# Shaping an antibody Fv against YcnE

The target is the putative monooxygenase YcnE from Alphaproteobacteria.

Target sequence: MLIVTGTVEVSVEGVEKAAKAAQEMVAETVKEPGCLIYEFSQILGHANRFRVYEEWQDQAALEAHFSAPHMAAFQAVLGEVGVTSSDIYRVAGGEKQPLR

Starting Fv, numbered sequentially along each chain: VH: QVQLVQSGAEVKKPGSSVKVSCKASGYTFTDSAIHWVRQAPGQGLEWMGIIFISLGATYYNQRFKGRVTITADESTSTAYMELSSLRSEDTAVYYCARSKLGEQYLDYWGQGTLVTVSS VL: DIVMTQTPLSLSVTPGQPASISCRSSQSLDTVFMDGPLHWYLQKPGQSPQLLIYKVSNRASGVPDRFSGSGSGTDFTLKISRVEAEDVGVYYCMQNAGPSPTFGQGTKLEIK

In silico complex, binder last:
């Protein structure tokens, strides 16, 4: 099981378009084989910053995701509105455990 | 040594279908994706679609409008591409090519299969 | 689809001289989620294409160091520092950032 998470910041002018594109991306991505969780959240106090949180069954599922048409469509919108920063990484080699 | 060996040349009539096979050896088949790429005579390369072997997930070039079906048989380490409703402009050499898990480029290619569509 | 435009379409080079092939995309290939979605292939006469350069600048296994790739955004370049007879063939760039991978038209390299 792989976790992919991080933040993407867009231009202030592009926030509404980016958020709408992110909703469409989520709707399609959750249908993919091996997608366990796929979510975007807007950061409180930073309307133009979004957190993505993803869980994938394995590396094959994640690699198939990169080839999906909805991924290319989402990236085109991000390029159009302008990404001002991004920091996205994956976590491998761990298990989720209840906090308590 | 990685190898992709394709089925032999075929001659088809317009309106029929063709199914080309691609047998992989020399690596763990399920750790890969298989792409299909064609080349019309004297022309460049056109990507047709991909199958992620372990997942069975497929993506297709929309230009083919549902005429392409890509499948795989893990037990024989063989991928297949079927093109239906053949037209004369589908005359081409059809290649299978591999991408490794985690990679998005085509590191090994089959020898190609000539499909000729003539009336 | 992302259109890939190669220049020149044909190149005639004296052995030992350098060669340069340009590949331009119809939109930026800079991506948030992928790394270097631009690759180069060589199709020698009568053969299948073979991987030459992956992720813009990485040489595939067995590719001589006289081949190098560079670029970003919409502009990418393949360079051969010293052309040899075995380099004859058609060079293709390919992007995998768009909904479907697409190839450039090809650049035919010949020895004169």
């Amino acid at each position: 099981m792989l976790i992919v998470t991080g933040t993407v910041e867009v231009s202030v002018e592009g926030v509404e378009k980016a958020a709408k594109a992110a909703q469409e991306m989520v709707a399609e991505t959750v249908k993919e084989p091996g997608c366990l969780i796929y979510e975007f959240s807007q950061i409180l106090g930073h309307a133009n910053r979004f957190r993505v949180y993803e869980e994938w069954q394995d590396q094959a599922a994640l690699e198939a995701h990169f080839s999906a048409p909805h991924m290319a469509a989402f990236q085109a919108v991000l390029g159009e509105v302008g990404v001002t920063s991004s920091d996205i990484y994956r976590v491998a080699g761990g298990e989720k455990q209840p906090l308590r | 040594q990685v190898q992709l060996v394709q089925s032999g040349a075929e001659v088809k009539k317009p309106g029929s279908s063709v199914k080309v096979s691609c047998k992989a050896s020399g690596y763990t088949f399920t750790d890969s994706a298989i792409h299909w790429v064609r080349q019309a005579p004297g022309q460049g390369l056109e990507w047709m679609g991909i199958i992620f072997i372990s997942l069975g997930a497929t993506y297709y070039n929309q230009r083919f409008k549902g005429r392409v079906t890509i499948t795989a048989d893990e037990s024989t380490s063989t991928a297949y591409m079927e093109l239906s409703s053949l037209r004369s402009e589908d005359t081409a050499v059809y290649y299978c090519a591999r991408s490794k898990l985690g990679e998005q480029y085509l590191d090994y290619w089959g020898q190609g299969t000539l499909v000729t569509v003539s009336s | 689809d992302i259109v890939m435009t190669q220049t020149p379409l044909s190149l005639s080079v004296t052995p030992g001289q350098p060669a340069s092939i340009s590949c331009r995309s119809s939109q930026s290939l800079d991506t948030v989620f992928m790394d270097g979605p631009l690759h180069w292939y060589l199709q020698k006469p009568g053969q299948s294409p073979q991987l030459l350069i992956y992720k813009v600048s990485n040489r595939a296994s067995g590719v001589p160091d006289r081949f190098s790739g560079s670029g970003s955004g919409t502009d990418f370049t393949l360079k051969i520092s010293r052309v040899e007879a075995e380099d004859v063939g058609v060079y293709y760039c390919m992007q995998n950032a768009g909904p479907s991978p697409t190839f450039g038209q090809g650049t035919k390299l010949e020895i004169k």

All structures here are computed, and every effect on binding is an estimate untested by experiment.

## CDR-H2 and the VL loops

Step 1 introduces VH p.Phe52Tyr and VL p.Ser100Pro. In their presence, predicted binding appears greatly enhanced. The starting Fv has no reliable placement on the target, but now VH Tyr52, in CDR-H2, lies against target Glu63, Ala64 and Ser67, hydrogen-bonding to Ser67 and the Glu63 backbone. Its added hydroxyl plausibly anchors the ring on this helix. VL Pro100 makes no lasting contact, though it may stiffen CDR-L3. Both replacements are kept, giving the working design.

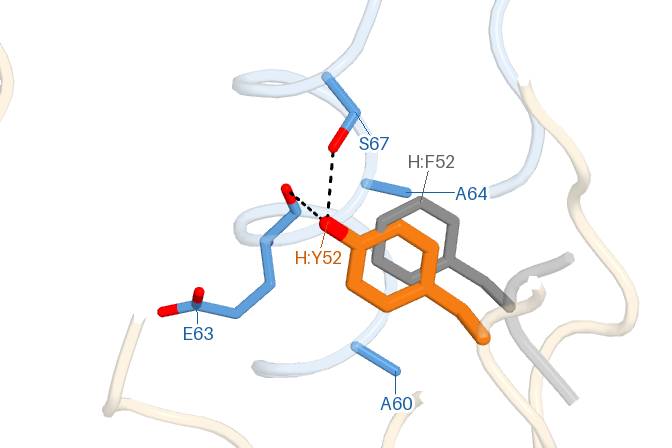
VH p.Phe52Tyr, with the old side chain gray, the new one orange, and target Ala60, Glu63, Ala64 and Ser67 blue. Only one of the repeated predictions is pictured each time, with dashes for its possible hydrogen bonds; the text counts only contacts that most of the models share.

Step 2 pairs VL p.Phe33Trp with VL p.Gly98Arg. From what the model says, this likely diminishes binding. Either ring at VL 33 rests on target Phe66, Met71, Phe74, Gln75 and Leu78, and VL Arg98 presses on target Gln75, which glycine only grazes. These contacts do not explain the loss, and the pair is dropped.

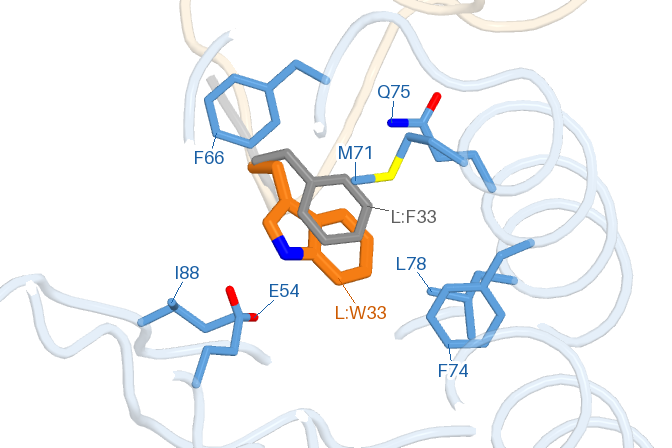
VL p.Phe33Trp among target Phe66, Met71, Phe74, Gln75 and Leu78.

Step 3 combines VH p.Tyr52Phe, VH p.Ser54Ala, VH p.Tyr59Ser and VL p.Ala97Ile. With these, the modeled hold on the target loosens sharply. The Fv can no longer be placed with confidence, so only the old contacts offer clues. VH 52 loses its hydrogen-bonding hydroxyl, and VH 59 loses a ring that covers target Ala64, Ser67, Ala68 and Pro69. Either could matter, as could disturbing the backbone hydrogen bond from VL Ala97 to target Gln75. None is kept.

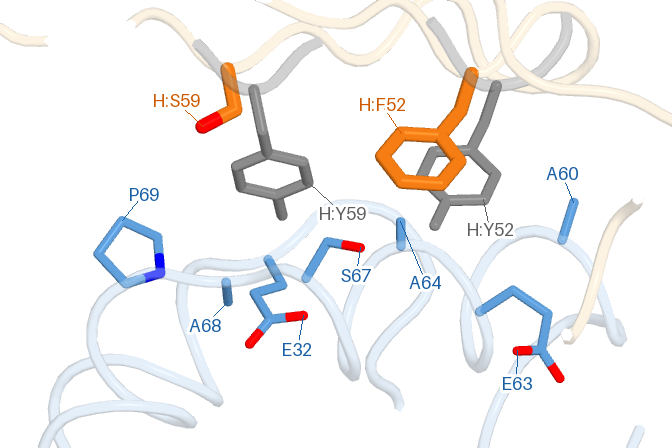
VH p.Tyr52Phe and VH p.Tyr59Ser with target Glu63, Ala64, Ser67, Ala68 and Pro69.

## The CDR3 loops and CDR-L1

Step 4 makes VH p.Gln104Tyr and VL p.Pro99Ala. Within the binder, these changes greatly decrease predicted affinity. VH Tyr104 leans on target Glu63 and Phe66 but lacks the glutamine's hydrogen bond to Glu63. VL Pro99 fits against target Ser67, Met71 and Ala72, whereas the smaller alanine merely skims the surface. Both losses may contribute, and the working design stands.

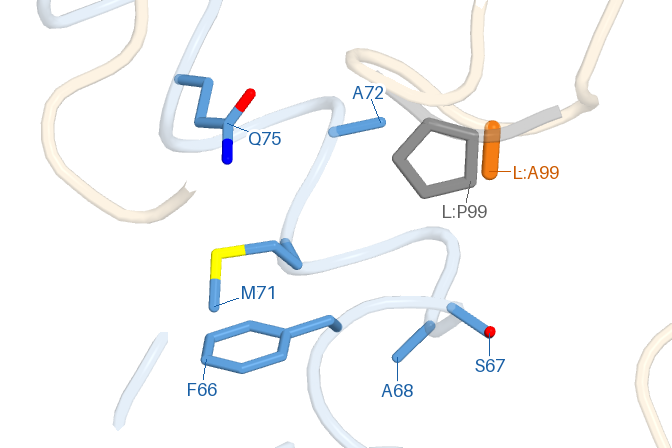
VL p.Pro99Ala near target Ser67, Ala68, Met71 and Ala72.

Step 5 brings VL p.Met34Ile and VL p.Pro99Ser. Engineered into the working design, they are expected to loosen binding. VL Ile34 keeps the methionine's contact with target Phe66, but VL Ser99 only brushes target Ser67, Pro69 and Ala72. Elsewhere, VL Thr31 settles against target Gln75, while VH Gly102 loses its backbone hydrogen bond to target Glu63. The missing proline ring is again a plausible cause, and neither replacement stays.

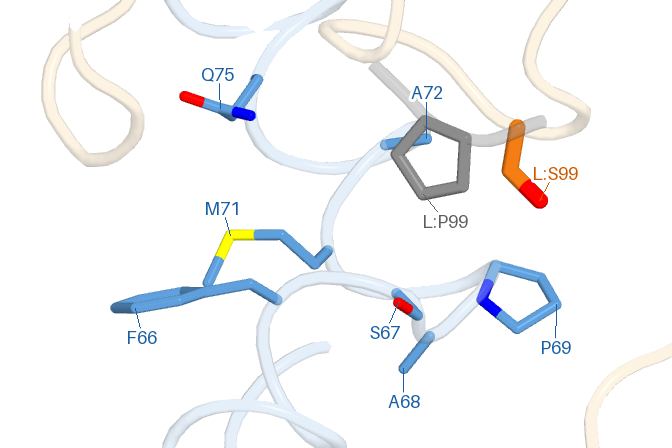
VL p.Pro99Ser beside target Ser67, Pro69, Met71 and Ala72.

Step 6 tries VL p.Met34Trp and VL p.Pro99Leu. In their presence, computed binding appears greatly diminished. No dependable pose remains to show what becomes of the old contacts with target Phe66, Ser67, Met71 and Ala72. Both side chains grow and proline's backbone restraint disappears, so crowding or altered loop shape is possible. The pair is discarded.

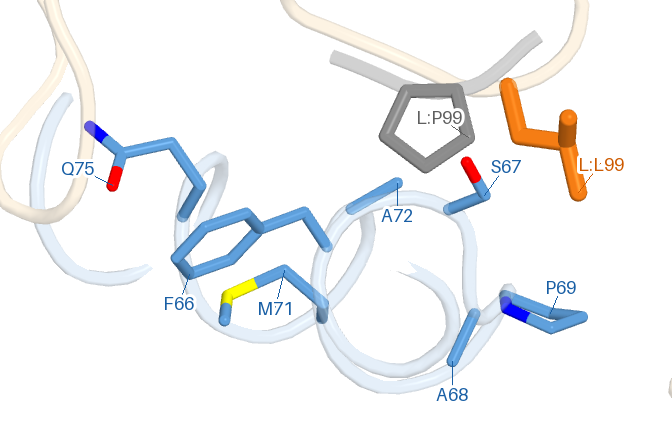
VL p.Pro99Leu with target Phe66, Ser67, Met71 and Ala72.

Step 7 introduces VL p.Val32Pro and VL p.Met34Arg. According to the model, they likely have little effect on binding. VL Pro32 touches target Ser86 and Ile88 more lightly than valine does, and VH Leu55 leaves target Ala60. VL Arg34 still meets target Phe66, perhaps because its long aliphatic stem can stand in for methionine. The working design is unchanged.

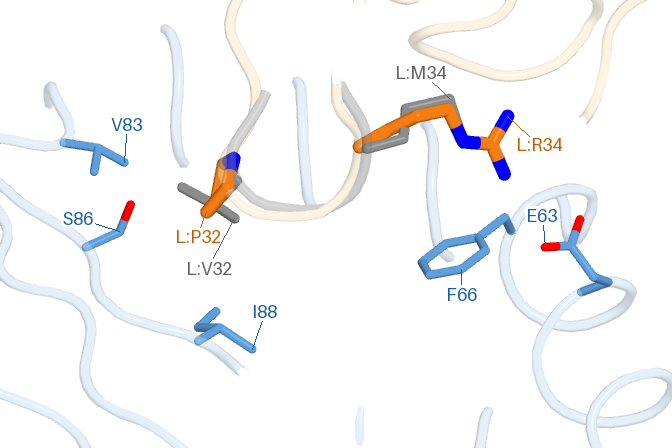
VL p.Val32Pro and VL p.Met34Arg with target Phe66, Ser86 and Ile88.

Step 8 combines VH p.Ala57Val with VL p.Thr31Asn, VL p.Val32Ile and VL p.Phe33Trp. With these, the predicted hold tightens. VH Val57 fits against target Pro33 and Ala64, where alanine scarcely reaches Ala64, although VH Leu55 gives up target Pro33. VL Asn31 turns a faint touch on target Gln75 into a hydrogen bond. VL Ile32 keeps target Ser86 but loses Ile88, and VL Trp33 covers a narrower patch of target Phe66, Met71 and Phe74.

The new packing and hydrogen bond may explain the gain, but no replacement is isolated. Note that the same tryptophan belongs to the unfavorable pair in step 2, so a group's outcome is no verdict on each member. All four enter the working design.

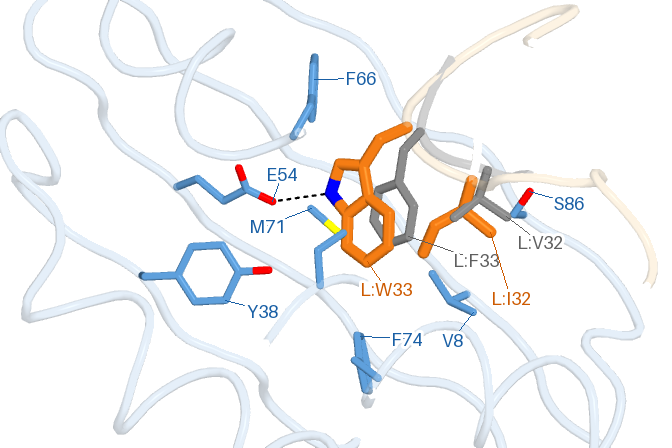
VL p.Phe33Trp and VL p.Val32Ile with target Val8, Glu54, Phe66, Met71, Phe74 and Ser86.

Step 9 makes VH p.Leu101His and VL p.Gly98Tyr. These changes greatly decrease the binder's computed affinity. VH Leu101 spans target Ala60 and Glu63, while the more polar histidine retains only Ala60. VL Tyr98 gains packing against target Gln75 and VL Trp33 reaches target Leu78, but VL Pro99 loses target Ala68 and Met71. Together with step 2, this suggests that bulk at VL 98 is unhelpful even when it adds contact. Both are set aside.

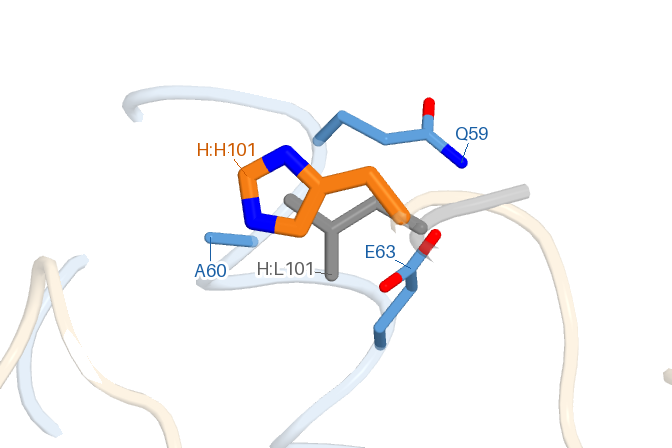
VH p.Leu101His beside target Gln59, Ala60 and Glu63.

## CDR-H2 along the target helix

Step 10 brings VH p.Tyr52Gly and VL p.Asn31Thr. Built into the working design, they loosen predicted binding severely. VL Thr31 preserves the hydrogen bond to target Gln75, but VH Gly52 loses the tyrosine's packing and hydrogen bonds, just grazing target Ala60 and Ala64. The pose shifts, taking VH Leu55 off target Ala60 and Ala61, and VH Leu101 off target Ala60. The tyrosine therefore seems to help position its neighbors. Neither replacement is kept.

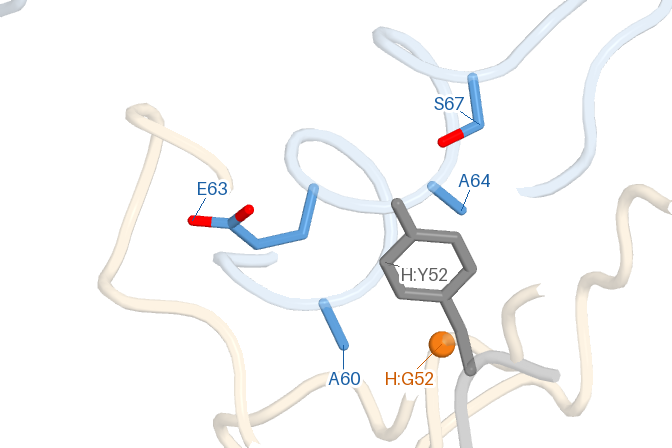
VH p.Tyr52Gly with target Ala60, Glu63, Ala64 and Ser67.

Step 11 pairs VH p.Tyr59Glu with VL p.Met34Trp. In their presence, modeled binding appears much weaker. VH Glu59 retains target Ser67 and Ala68 but loses Ala64 and Pro69, and a carboxylate probably suits this largely nonpolar patch less than a ring does. VL Trp34 still contacts target Phe66, while VL Pro99 loses target Ala68, so VL may share the cost. The working design stands.

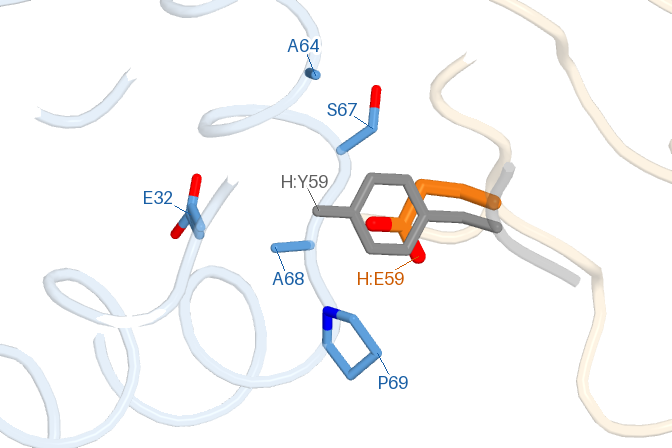
VH p.Tyr59Glu near target Glu32, Ala64, Ser67, Ala68 and Pro69.

Step 12 introduces VH p.Ile50Pro and VH p.Val57Pro. By the model's account, they likely diminish binding. Neither proline holds a steady contact, so VH 50 loses its light touch on target Ser67 and VH 57 its packing on target Pro33 and Ala64. VH Tyr52 gains target Ala60 and VH Thr58 gains target Ala64, but the tyrosine loses its hydrogen bonds and its packing on target Ser67. Proline restricts the backbone and lacks an amide hydrogen, which may distort CDR-H2. Both are dropped.

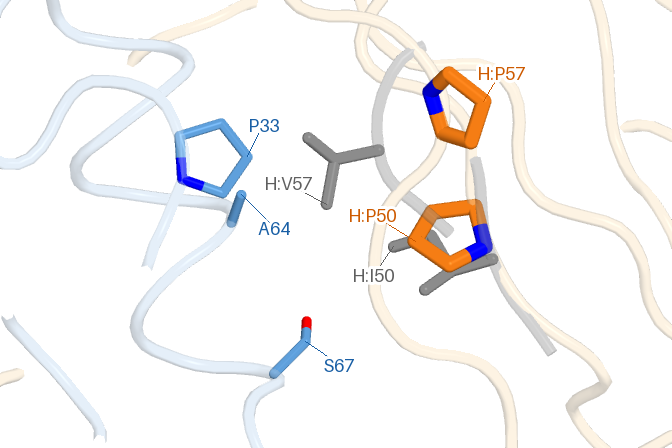
VH p.Val57Pro and VH p.Ile50Pro with target Pro33, Ala64 and Ser67.

Step 13 makes VH p.Leu55Glu and VH p.Val57Tyr. With them, the computed hold loosens greatly. VH Leu55 covers target Ala60 and Ala61, whereas glutamate keeps only Ala60 and sits near target Asp58, where the like charges probably repel. VH Tyr57 adds target Ala60, Ala61 and a hydrogen bond to Asp58 to the valine's contacts. Yet VH Tyr52 loses its hydrogen bonds and VH Leu101 leaves target Glu63. The added contacts apparently cannot compensate, and the pair is discarded.

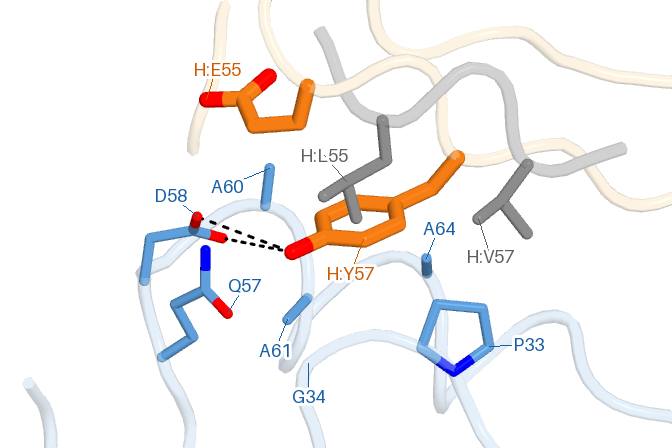
VH p.Val57Tyr and VH p.Leu55Glu around target Pro33, Asp58, Ala60, Ala61 and Ala64.

## Around target Glu63 and Phe66

Step 14 brings VH p.Ser99His and VL p.Met34Ile. Engineered into the working design, they are predicted to tighten binding. VH Ser99 has no stable contact, but the longer histidine hydrogen-bonds to target Glu63. VL Ile34 maintains packing against target Phe66, which VH Gln104 now also reaches, while VL Pro99 loses target Ala68. The new hydrogen bond is an appealing explanation, although isoleucine may contribute. Both are carried forward.

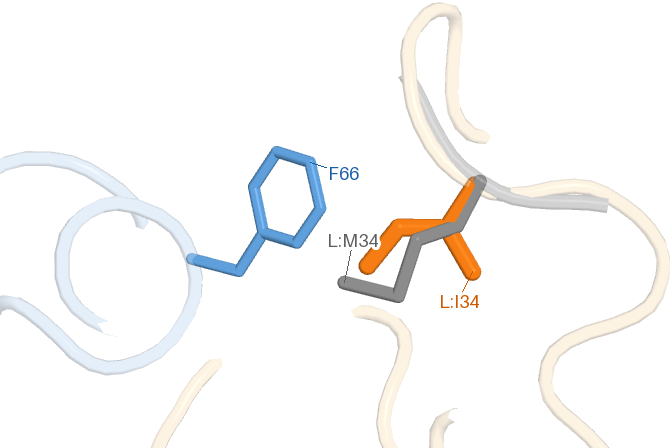
VL p.Met34Ile beside target Phe66.

Step 15 combines VH p.Tyr52His with VL p.Trp33Ile, VL p.Ala97Leu and VL p.Pro99Trp. Within the binder, these changes decrease expected affinity. VH His52 preserves the ring packing and the hydrogen bond to target Ser67, but not the one to the target Glu63 backbone. VL Ile33 trades target Phe74 for Gln75 and loses the hydrogen bond that tryptophan by now makes to target Glu54. VL Leu97 meets target Gln75 more fully, while VL Trp99 abandons the proline's patch for target Pro69. Any of these losses could matter, and none of the replacements is kept.

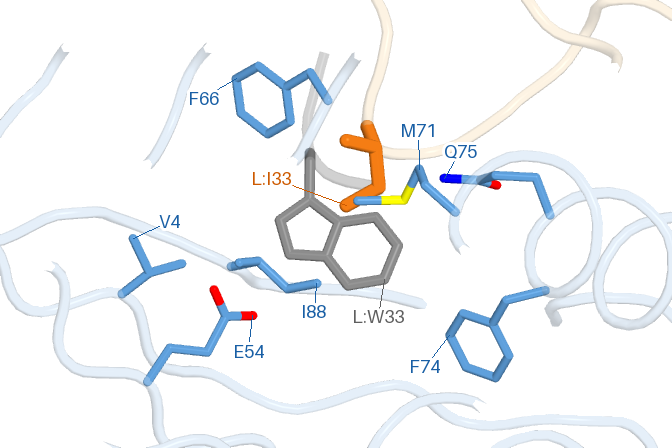
VL p.Trp33Ile among target Glu54, Phe66, Met71, Phe74 and Gln75.

## The whole interface

The best design overall is the working design from step 14, with a confidently modeled interface and far better predicted binding than the start. Its new residues are Tyr52, Val57 and His99 in VH, and Asn31, Ile32, Trp33, Ile34 and Pro100 in VL.

Final Fv: VH: QVQLVQSGAEVKKPGSSVKVSCKASGYTFTDSAIHWVRQAPGQGLEWMGIIYISLGVTYYNQRFKGRVTITADESTSTAYMELSSLRSEDTAVYYCARHKLGEQYLDYWGQGTLVTVSS VL: DIVMTQTPLSLSVTPGQPASISCRSSQSLDNIWIDGPLHWYLQKPGQSPQLLIYKVSNRASGVPDRFSGSGSGTDFTLKISRVEAEDVGVYYCMQNAGPPPTFGQGTKLEIK

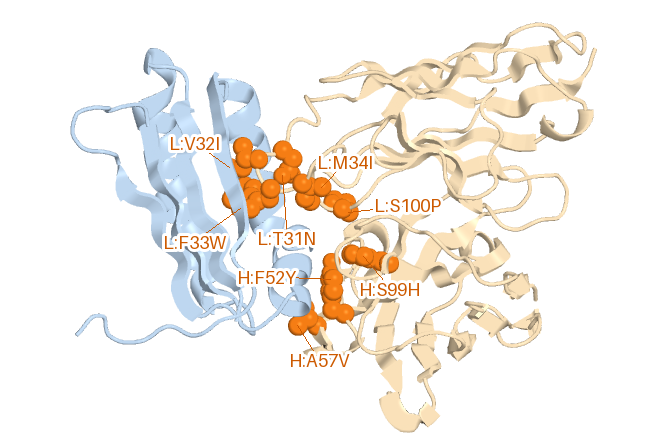
The final complex, with the target pale blue, the binder pale orange and side chains that differ from the start as orange spheres.

The predictions favor hydrogen bonds around target Glu63, flanked by nonpolar packing. VH Tyr52 bonds to that residue's backbone and to target Ser67, while VH His99, VH Gln104 and the VH Gly102 backbone also bond to Glu63. Nearby, aliphatic VH Leu55, Val57 and Leu101 and aromatic VH Tyr59 cover the target's alanines and prolines. In VL, the favored arrangement sets Trp33 against target Phe66, Met71 and Phe74 with a hydrogen bond to Glu54, VL Ile32 against target Val8 and Ser86, and compact VL Pro99 against target Ser67, Met71 and Ala72. VL 34 seems more permissive, with isoleucine, methionine or arginine meeting target Phe66.

The predictions disfavor designs that replace VH Tyr52, VH Tyr59 or VL Pro99, put acidic residues at VH 55 or 59, introduce prolines at VH 50 and 57, enlarge VL Gly98, or place tryptophan at VL 34. Because every step changes several residues, each of these preferences remains an inference.